# Fitting a nanobody to the helices of an MpsC domain

A helical surface that mixes greasy and charged side chains poses a chemical dilemma. Covering its hydrocarbon is favorable, but covering a charge strips away water, a cost that needs a polar partner to offset it. The site here was such a surface, on a Na+-translocating membrane potential-generating system MpsC domain-containing protein from a marine sediment metagenome.

Target sequence: MRQIKIQLQEPINVPLLHDELKQKYLDFQGLVLRGTELTVLLDGPTAPAEINTTVAQHDHTQENREEIALRLREEALGALETIIATETDPMLVLEARITRIENFLQVRLE

Starting nanobody: QVQLVESGGGLVQAGGSLRLSCAASGSFFRFLLMGWYRQAPGKQRELVAAIIGDTNTEYADSVKGRFTLSRDNAKNTVYLQMNSLKPEDTAVYYCNVFLRKDYWGQGTQVTVSS

Folding the sequences together gives this model.
């Protein structure tokens, strides 16, 4: 198990960087972050320069998978609230209210 | 019990097109999050496309401009039109519906040969 230690100059989004490294490098095994020191674990020949480049290209302001999922869920619930508040077709409003209740109560579809 | 029925996968040459379908059983889905994820061997499952309501869509950067998600609320069905397919798009594609928790289809294999 090789270790590449990188002193960070900017914040990282740890789950996002983990996914970026796993996508690029077959020998990637994991990350350890202690303060501003990042340790990249490898079990193969990937050069430190490639790892440094990928870490330097990392944009910590992009969403990781869990952050995307949470945002999409909140947007879906918000869309229901917008329909309930603004839609003039009473059948669409009723359908939106039923959908909100079912979503809240985890009602199973068929 | 939410059931998701996926179809449309298969083998296609690079540059080709496929259209995936996912029908959700039951009623009251038209205002909820539906979409597609994919997983290649040895990789994490990743978002491909999702739609909220009628027109609010989200796409992974790697598929923007090539894939189009659409929704037929009367049938509780979403369609993923995949154009300009690349070998990198090879994966099992999963339909996803979010109610309070995620529901997943069984997956449909898409294989893009060079």
């Amino acid at each position: 198990m090789r270790q590449i230690k990188i002193q960070l100059q900017e914040p990282i989004n740890v789950p996002l960087l983990h996914d970026e490294l796993k996508q690029k490098y077959l020998d990637f095994q994991g990350l350890v972050l202690r303060g501003t020191e990042l340790t990249v674990l490898l079990d193969g020949p990937t050069a430190p320069a490639e790892i440094n480049t990928t870490v330097a290209q990392h944009d910590h302001t992009q969403e990781n998978r869990e952050e995307i999922a949470l945002r999409l869920r909140e947007e879906a619930l918000g869309a229901l609230e917008t329909i309930i508040a603004t839609e003039t077709d009473p059948m669409l409003v009723l359908e939106a209210r039923i959908t909100r209740i079912e979503n809240f109560l985890q009602v199973r579809l068929e | 019990q939410v059931q998701l029925v996926e179809s449309g996968g298969g083998l296609v040459q690079a540059g080709g097109s496929l259209r995936l379908s996912c029908a959700a059983s039951g009623s009251f889905f038209r205002f909820l999050l539906m979409g597609w994820y994919r997983q290649a061997p040895g990789k994490q499952r990743e978002l491909v496309a999702a739609i909220i309501g009628d027109t609010n869509t989200e796409y992974a950067d790697s598929v923007k401009g090539r894939f189009t998600l659409s929704r037929d609320n009367a049938k509780n069905t979403v369609y993923l039109q995949m154009n300009s397919l690349k070998p990198e798009d090879t994966a099992v594609y999963y339909c996803n519906v979010f109610l309070r928790k995620d529901y997943w289809g069984q997956g449909t294999q898409v294989t893009v040969s060079s």

All structures and binding changes were predicted by computer, not measured in the lab. Numbering runs sequentially along each chain, without an antibody numbering scheme. Each step edited the parent, the best nanobody so far, mostly in its three binding loops, CDR1, CDR2 and CDR3.

## CDR3 and CDR1 along the helices

The first step changed phenylalanine 98 to arginine in CDR3, and the predicted hold on the target was weaker. The parent's ring had packed against target Arg73. The variant had no reliable pose to inspect, but placing one positive charge beside another was a plausible cause.

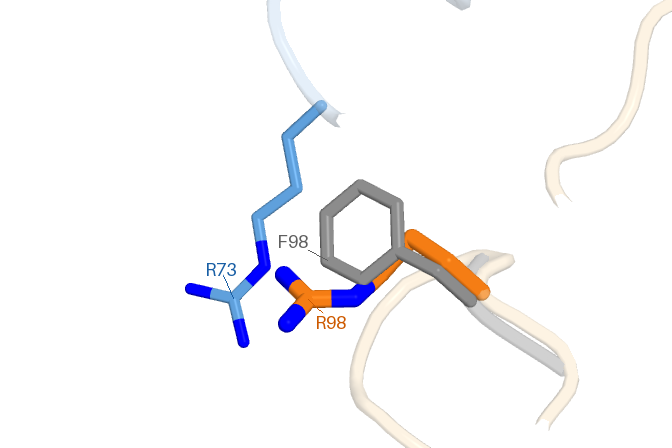
Phenylalanine 98 to arginine on the parent's pose near target Arg73, with the old side chain gray, the new one orange and target residues blue. These views use one predicted model apiece and draw its polar contacts as dashes; the description keeps to bonds found in a majority of the models.

With arginine 30 to asparagine and leucine 33 to phenylalanine, both in CDR1, predicted recognition was poorer than the parent's. Arg30 had formed a salt bridge with target Glu95, and Leu33 had rested on target Leu72. No trustworthy pose emerged, so either the lost charge or the bulkier ring could have been responsible.

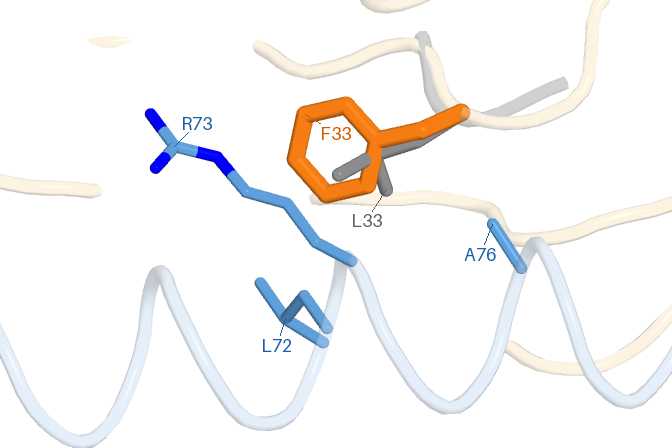
Leucine 33 to phenylalanine on the parent's pose, near target Leu72, Arg73 and Ala76.

Next came arginine 100 to leucine and aspartate 102 to arginine in CDR3, a weaker binder by the model's reckoning. Arg100 had only grazed target Asn103, Phe104 and Gln106, whereas binder Asp102 had made a salt bridge with target Arg73. Reversing that charge might have caused repulsion, though the variant's placement was uncertain.

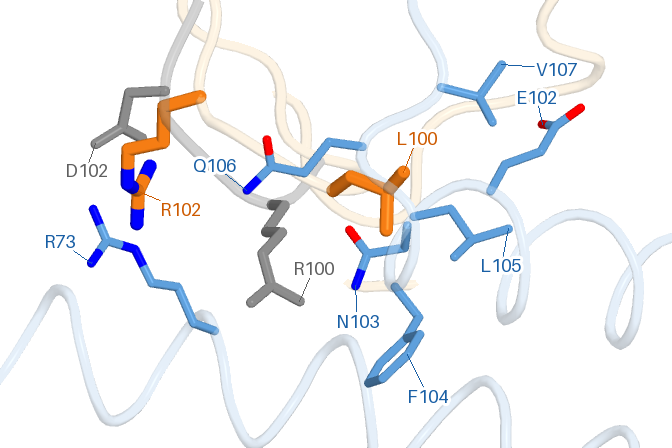
Arginine 100 to leucine and aspartate 102 to arginine on the parent's pose, near target Arg73, Asn103, Phe104 and Gln106.

Computationally, the binder carrying leucine 99 to phenylalanine and aspartate 102 to glutamate bound comparably to the parent. Position 99 lost a backbone hydrogen bond to target Asn103, and the longer acid only brushed target Arg73. The pose shifted and binder Arg30 gained a salt bridge with target Glu87, perhaps in compensation. The parent was kept.

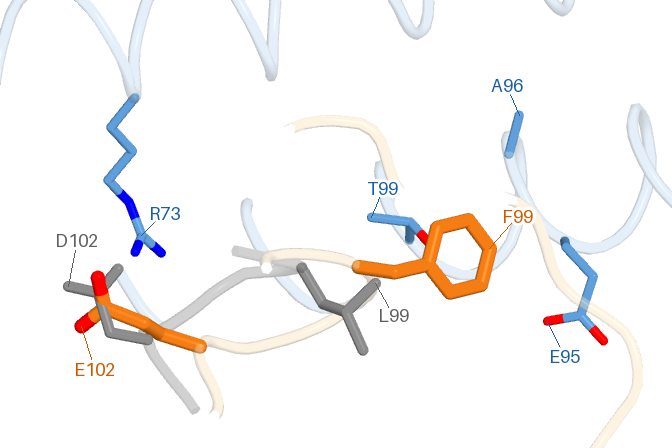
Leucine 99 to phenylalanine and aspartate 102 to glutamate near target Arg73 and Thr99, with the old binder laid onto the new pose.

Phenylalanine 29 to tryptophan in CDR1, with leucine 99 to isoleucine, left the predicted hold about unchanged. Neither ring at 29 made steady contact. Ile99 lost the backbone hydrogen bond and only skimmed target Thr99 and Asn103, suggesting that this bond was dispensable. Neither edit was kept.

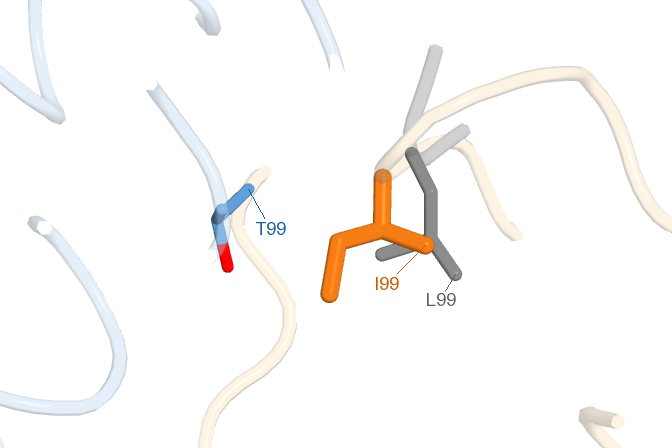
Leucine 99 to isoleucine near target Thr99, with the old binder laid onto the new pose.

After phenylalanine 31 to tyrosine in CDR1 and alanine 50 to glutamate in CDR2, modelled recognition was poorer. Phe31 had nestled among target Leu80, Ile83, Glu95, Ala96 and Thr99, while Ala50 had lain just beside target Leu72. Both edits brought polar groups toward hydrocarbon, a possible penalty that could not be examined without a dependable pose.

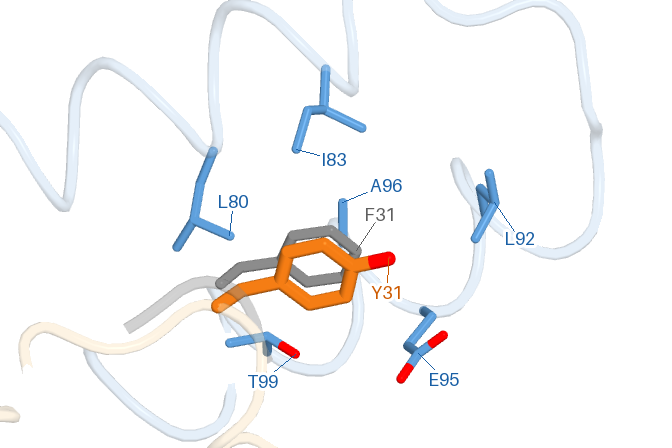
Phenylalanine 31 to tyrosine on the parent's pose, among target Leu80, Ile83, Leu92 and Ala96.

Phenylalanine 28 to tyrosine in CDR1, with aspartate 102 to tyrosine, gave a weaker predicted binder. Phe28 had made only glancing contact with target Glu95, Thr99 and Glu102. The variant could not be placed with confidence, but it again lacked an acid facing target Arg73.

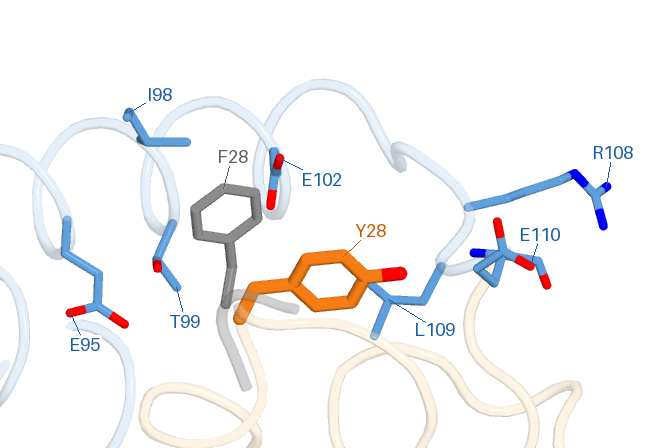
Phenylalanine 28 to tyrosine on the parent's pose, near target Glu95, Ile98, Thr99 and Glu102.

The binder with serine 27 to glutamate in CDR1 and phenylalanine 98 to tyrosine was computed to bind about as well as the parent. Ser27 had grazed target Glu102, and Glu27 found no steady partner. In a shifted pose, Tyr98 kept the packing on target Arg73 and added a hydrogen bond to target Asn103. An aromatic ring seemed to suffice there, and the starting design remained the parent.

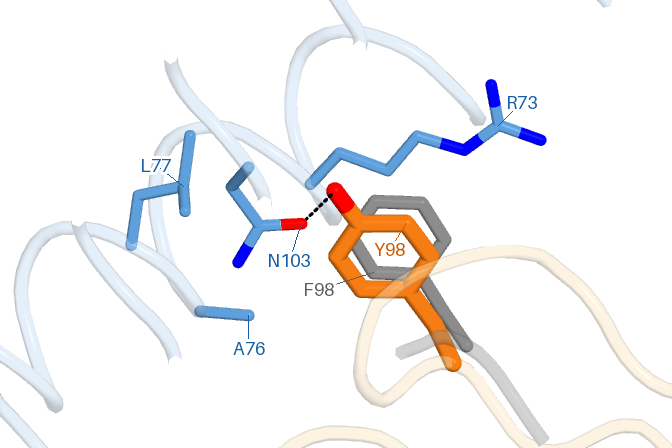
Phenylalanine 98 to tyrosine near target Arg73 and Asn103, with the old binder laid onto the new pose.

## CDR2 and the face around target Leu72 and Ala79

With glycine 53 to proline in CDR2, the predicted hold was stronger. Glycine had made no steady contact, whereas proline packed against target Ala79. Its ring offered hydrocarbon to a small nonpolar residue and may also have stiffened the loop. As the pose shifted, framework Lys43 gained a hydrogen bond to the backbone of target Gln23, while binder Glu58 came near the like charges of target Glu63 and Glu75. This variant became the parent.

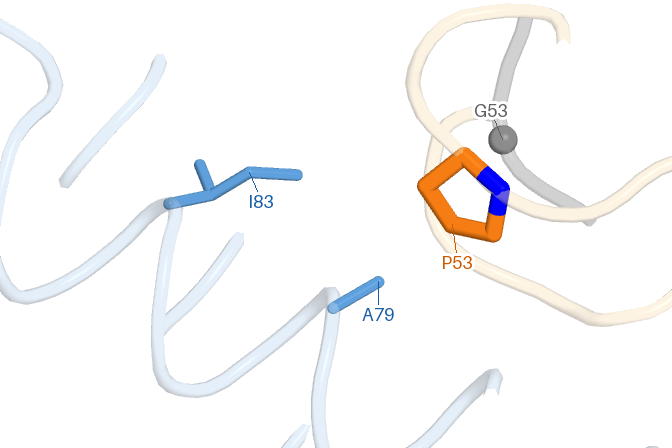
Glycine 53 to proline beside target Ala79 and Ile83.

For leucine 32 to serine in CDR1 with alanine 50 to arginine, predicted recognition was far poorer. Leu32 had packed on target Thr99, and Ala50 had just reached target Leu72. No credible pose resulted. Position 50 had now received either charge in variants that scored worse, hinting at little room for a long, charged side chain.

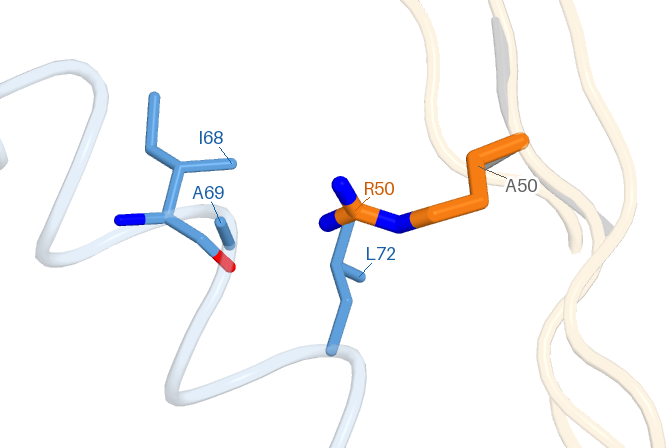
Alanine 50 to arginine on the parent's pose, near target Ile68, Ala69 and Leu72.

By the model's reckoning, leucine 33 to isoleucine with arginine 100 to glutamate made a weaker binder. Ile33 kept leucine's contacts with target Leu72 and Arg73 and added Ala76 and Phe104. However, Glu100 lost arginine's hydrogen bond and packing with target Gln106, and the pose shifted, costing binder Lys43 its hydrogen bond. Broader contact at one position did not guarantee a better interface.

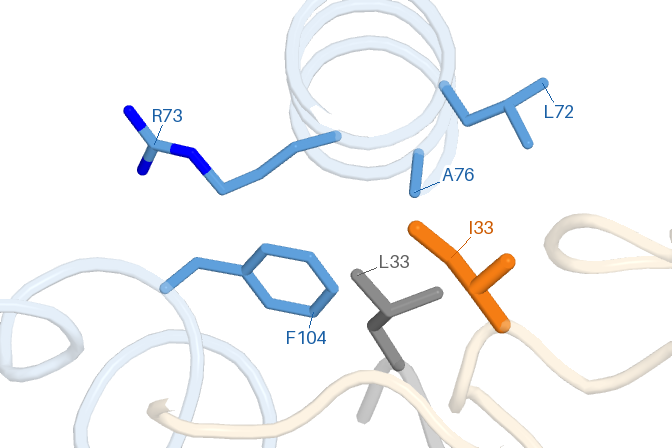
Leucine 33 to isoleucine among target Leu72, Arg73, Ala76 and Phe104.

## The edges of the site, from target Glu102 to Ile68

Computationally, the binder carrying leucine 32 to serine and leucine 99 to lysine compared favorably with the parent. Leu99 had by then been lying against target Glu102. Lysine made a salt bridge with that acid and packed on target Asn103, a plausible gain from matching charges. Ser32 gave up leucine's packing and only brushed target Thr99 and Asn103. Its presence here pointed to Arg50 as the likelier problem in the earlier pairing. Both edits were carried forward.

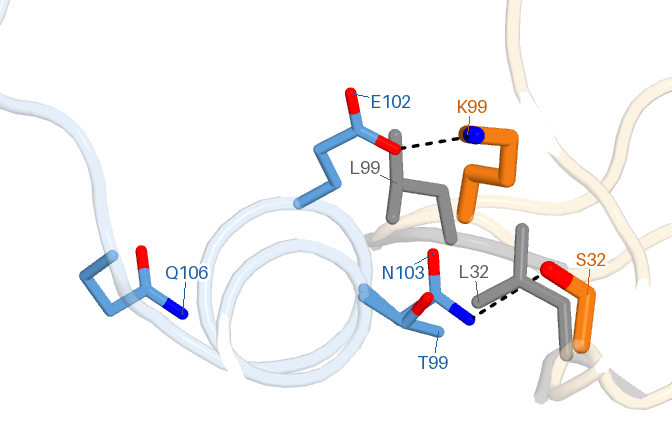
Leucine 99 to lysine and leucine 32 to serine near target Thr99, Glu102 and Asn103.

Isoleucine 52 to leucine with glutamate 58 to phenylalanine, both in CDR2, strengthened the predicted hold. Leu52 kept isoleucine's contacts with target Glu75 and Ala76 but left Leu72. Glu58 had bridged to target Arg71 while sitting near the like charge of Glu75, whereas Phe58 packed on target Ile68 and Leu72. Nonpolar packing may have been worth more than a compromised salt bridge, although the edits were not tested separately. Both entered the parent.

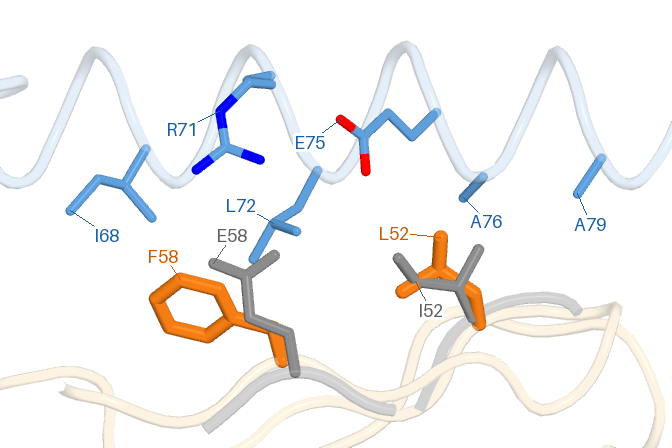
Isoleucine 52 to leucine and glutamate 58 to phenylalanine along target Ile68, Arg71, Leu72, Glu75 and Ala76.

## The patch at target Leu80 and the polar rim at Asn103

With phenylalanine 31 to alanine and serine 32 to asparagine, modelled recognition was far poorer. Phe31 had covered target Leu80, Ile83, Leu92, Glu95, Ala96 and Thr99, of which alanine reached only Glu95. Ser32 was hydrogen-bonded to target Asn103 in this parent, and Asn32 lost that bond. Uncovering the hydrophobic patch probably mattered, though both edits removed contacts.

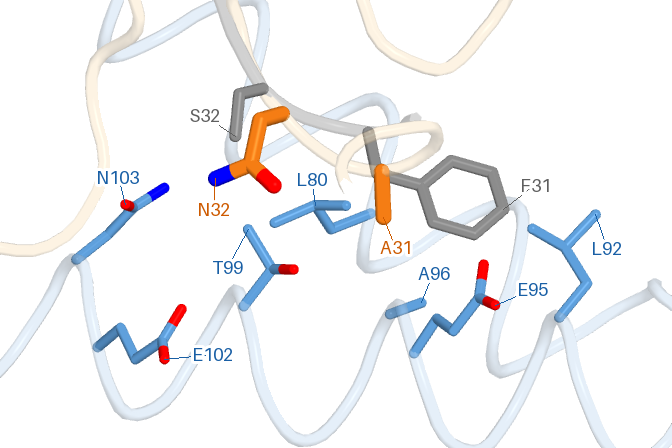
Phenylalanine 31 to alanine and serine 32 to asparagine near target Leu80, Leu92, Ala96 and Asn103.

Serine 32 to tyrosine with proline 53 to isoleucine produced a far weaker predicted binder. Tyr32 traded the bond to target Asn103 for one to Glu102 and packed on Thr99. Ile53 kept proline's contacts with target Ala79 and Leu80 but exchanged Ala76 for Ile83. These swaps alone hardly explained the drop. The larger side chains may have disturbed the fit, since binder Leu33 lost contact with target Ala76, as did binder Phe98 with target Phe104.

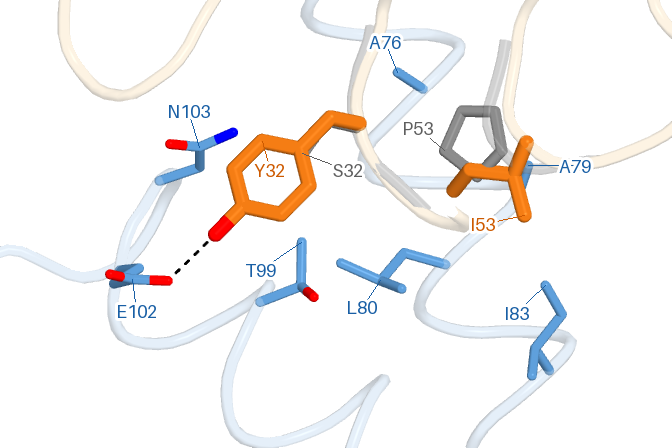
Proline 53 to isoleucine and serine 32 to tyrosine near target Ala76, Ala79, Leu80, Glu102 and Asn103.

The binder with serine 27 to alanine and serine 32 to glutamate was computed to bind less favorably than the parent. Ala27 could not make the hydrogen bond that Ser27 now formed with target Glu102. Glu32 still bonded to target Asn103 but brought a negative charge near that same Glu102. Either edit could have made the acid harder to accommodate.

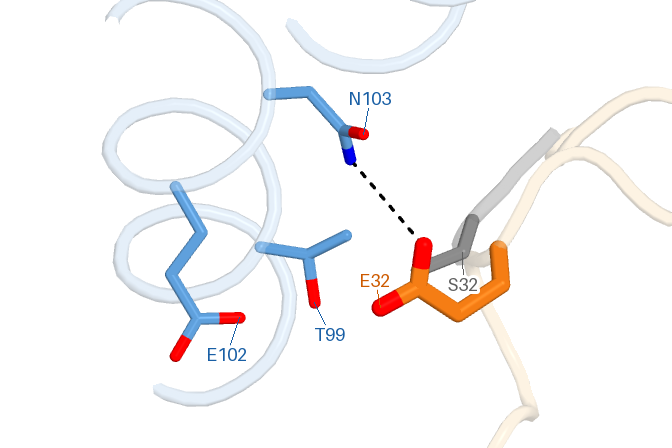
Serine 32 to glutamate near target Thr99, Glu102 and Asn103.

Proline 53 to glycine with lysine 99 to leucine left the predicted hold far weaker. Glycine abandoned target Ala76, Ala79 and Leu80. Leucine packed on target Thr99 and Asn103 but could not form the salt bridge with Glu102. The pose shifted and binder Ser32 lost its hydrogen bond. The result supported the two earlier edits together without separating their contributions.

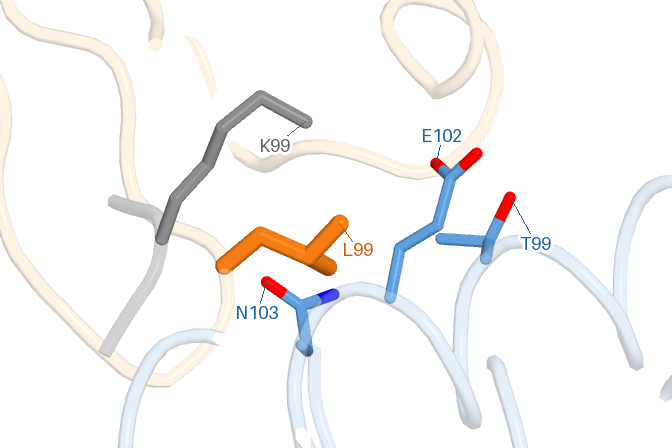
Lysine 99 to leucine near target Thr99, Glu102 and Asn103.

## What the predictions favored at this site

The best design carried Ser32, Leu52, Pro53, Phe58 and Lys99. It was predicted to bind far better than the start, with moderate confidence in the modelled interface.

Final nanobody: QVQLVESGGGLVQAGGSLRLSCAASGSFFRFSLMGWYRQAPGKQRELVAAILPDTNTFYADSVKGRFTLSRDNAKNTVYLQMNSLKPEDTAVYYCNVFKRKDYWGQGTQVTVSS

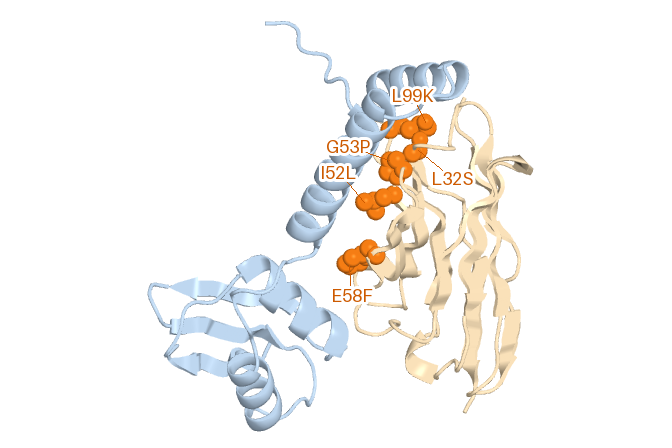
The final complex, with the target pale blue, the binder pale orange and side chains that differ from the start as orange spheres.

The predictions favored nonpolar cover for the helices. Binder Phe31 covered the patch around target Leu80, Ile83 and Leu92, while Leu33, Leu52 and Phe58 lay along the stretch from target Ile68 to Ala76. Compact Pro53 against target Ala79 was the only gain traced to a single edit.

Around this core, they favored matched polar partners: binder Lys99 and Ser27 for target Glu102, small Ser32 for target Asn103, and Arg30 for target Glu95. Target Arg73 was best served by an aromatic ring at binder position 98 and an acid at 102.

The changes to avoid, mostly inferred from paired edits, were a charge at binder position 50, a small or more polar residue at 31, loss of proline at 53, an acid at 32 or 100, and a positive charge facing target Arg73.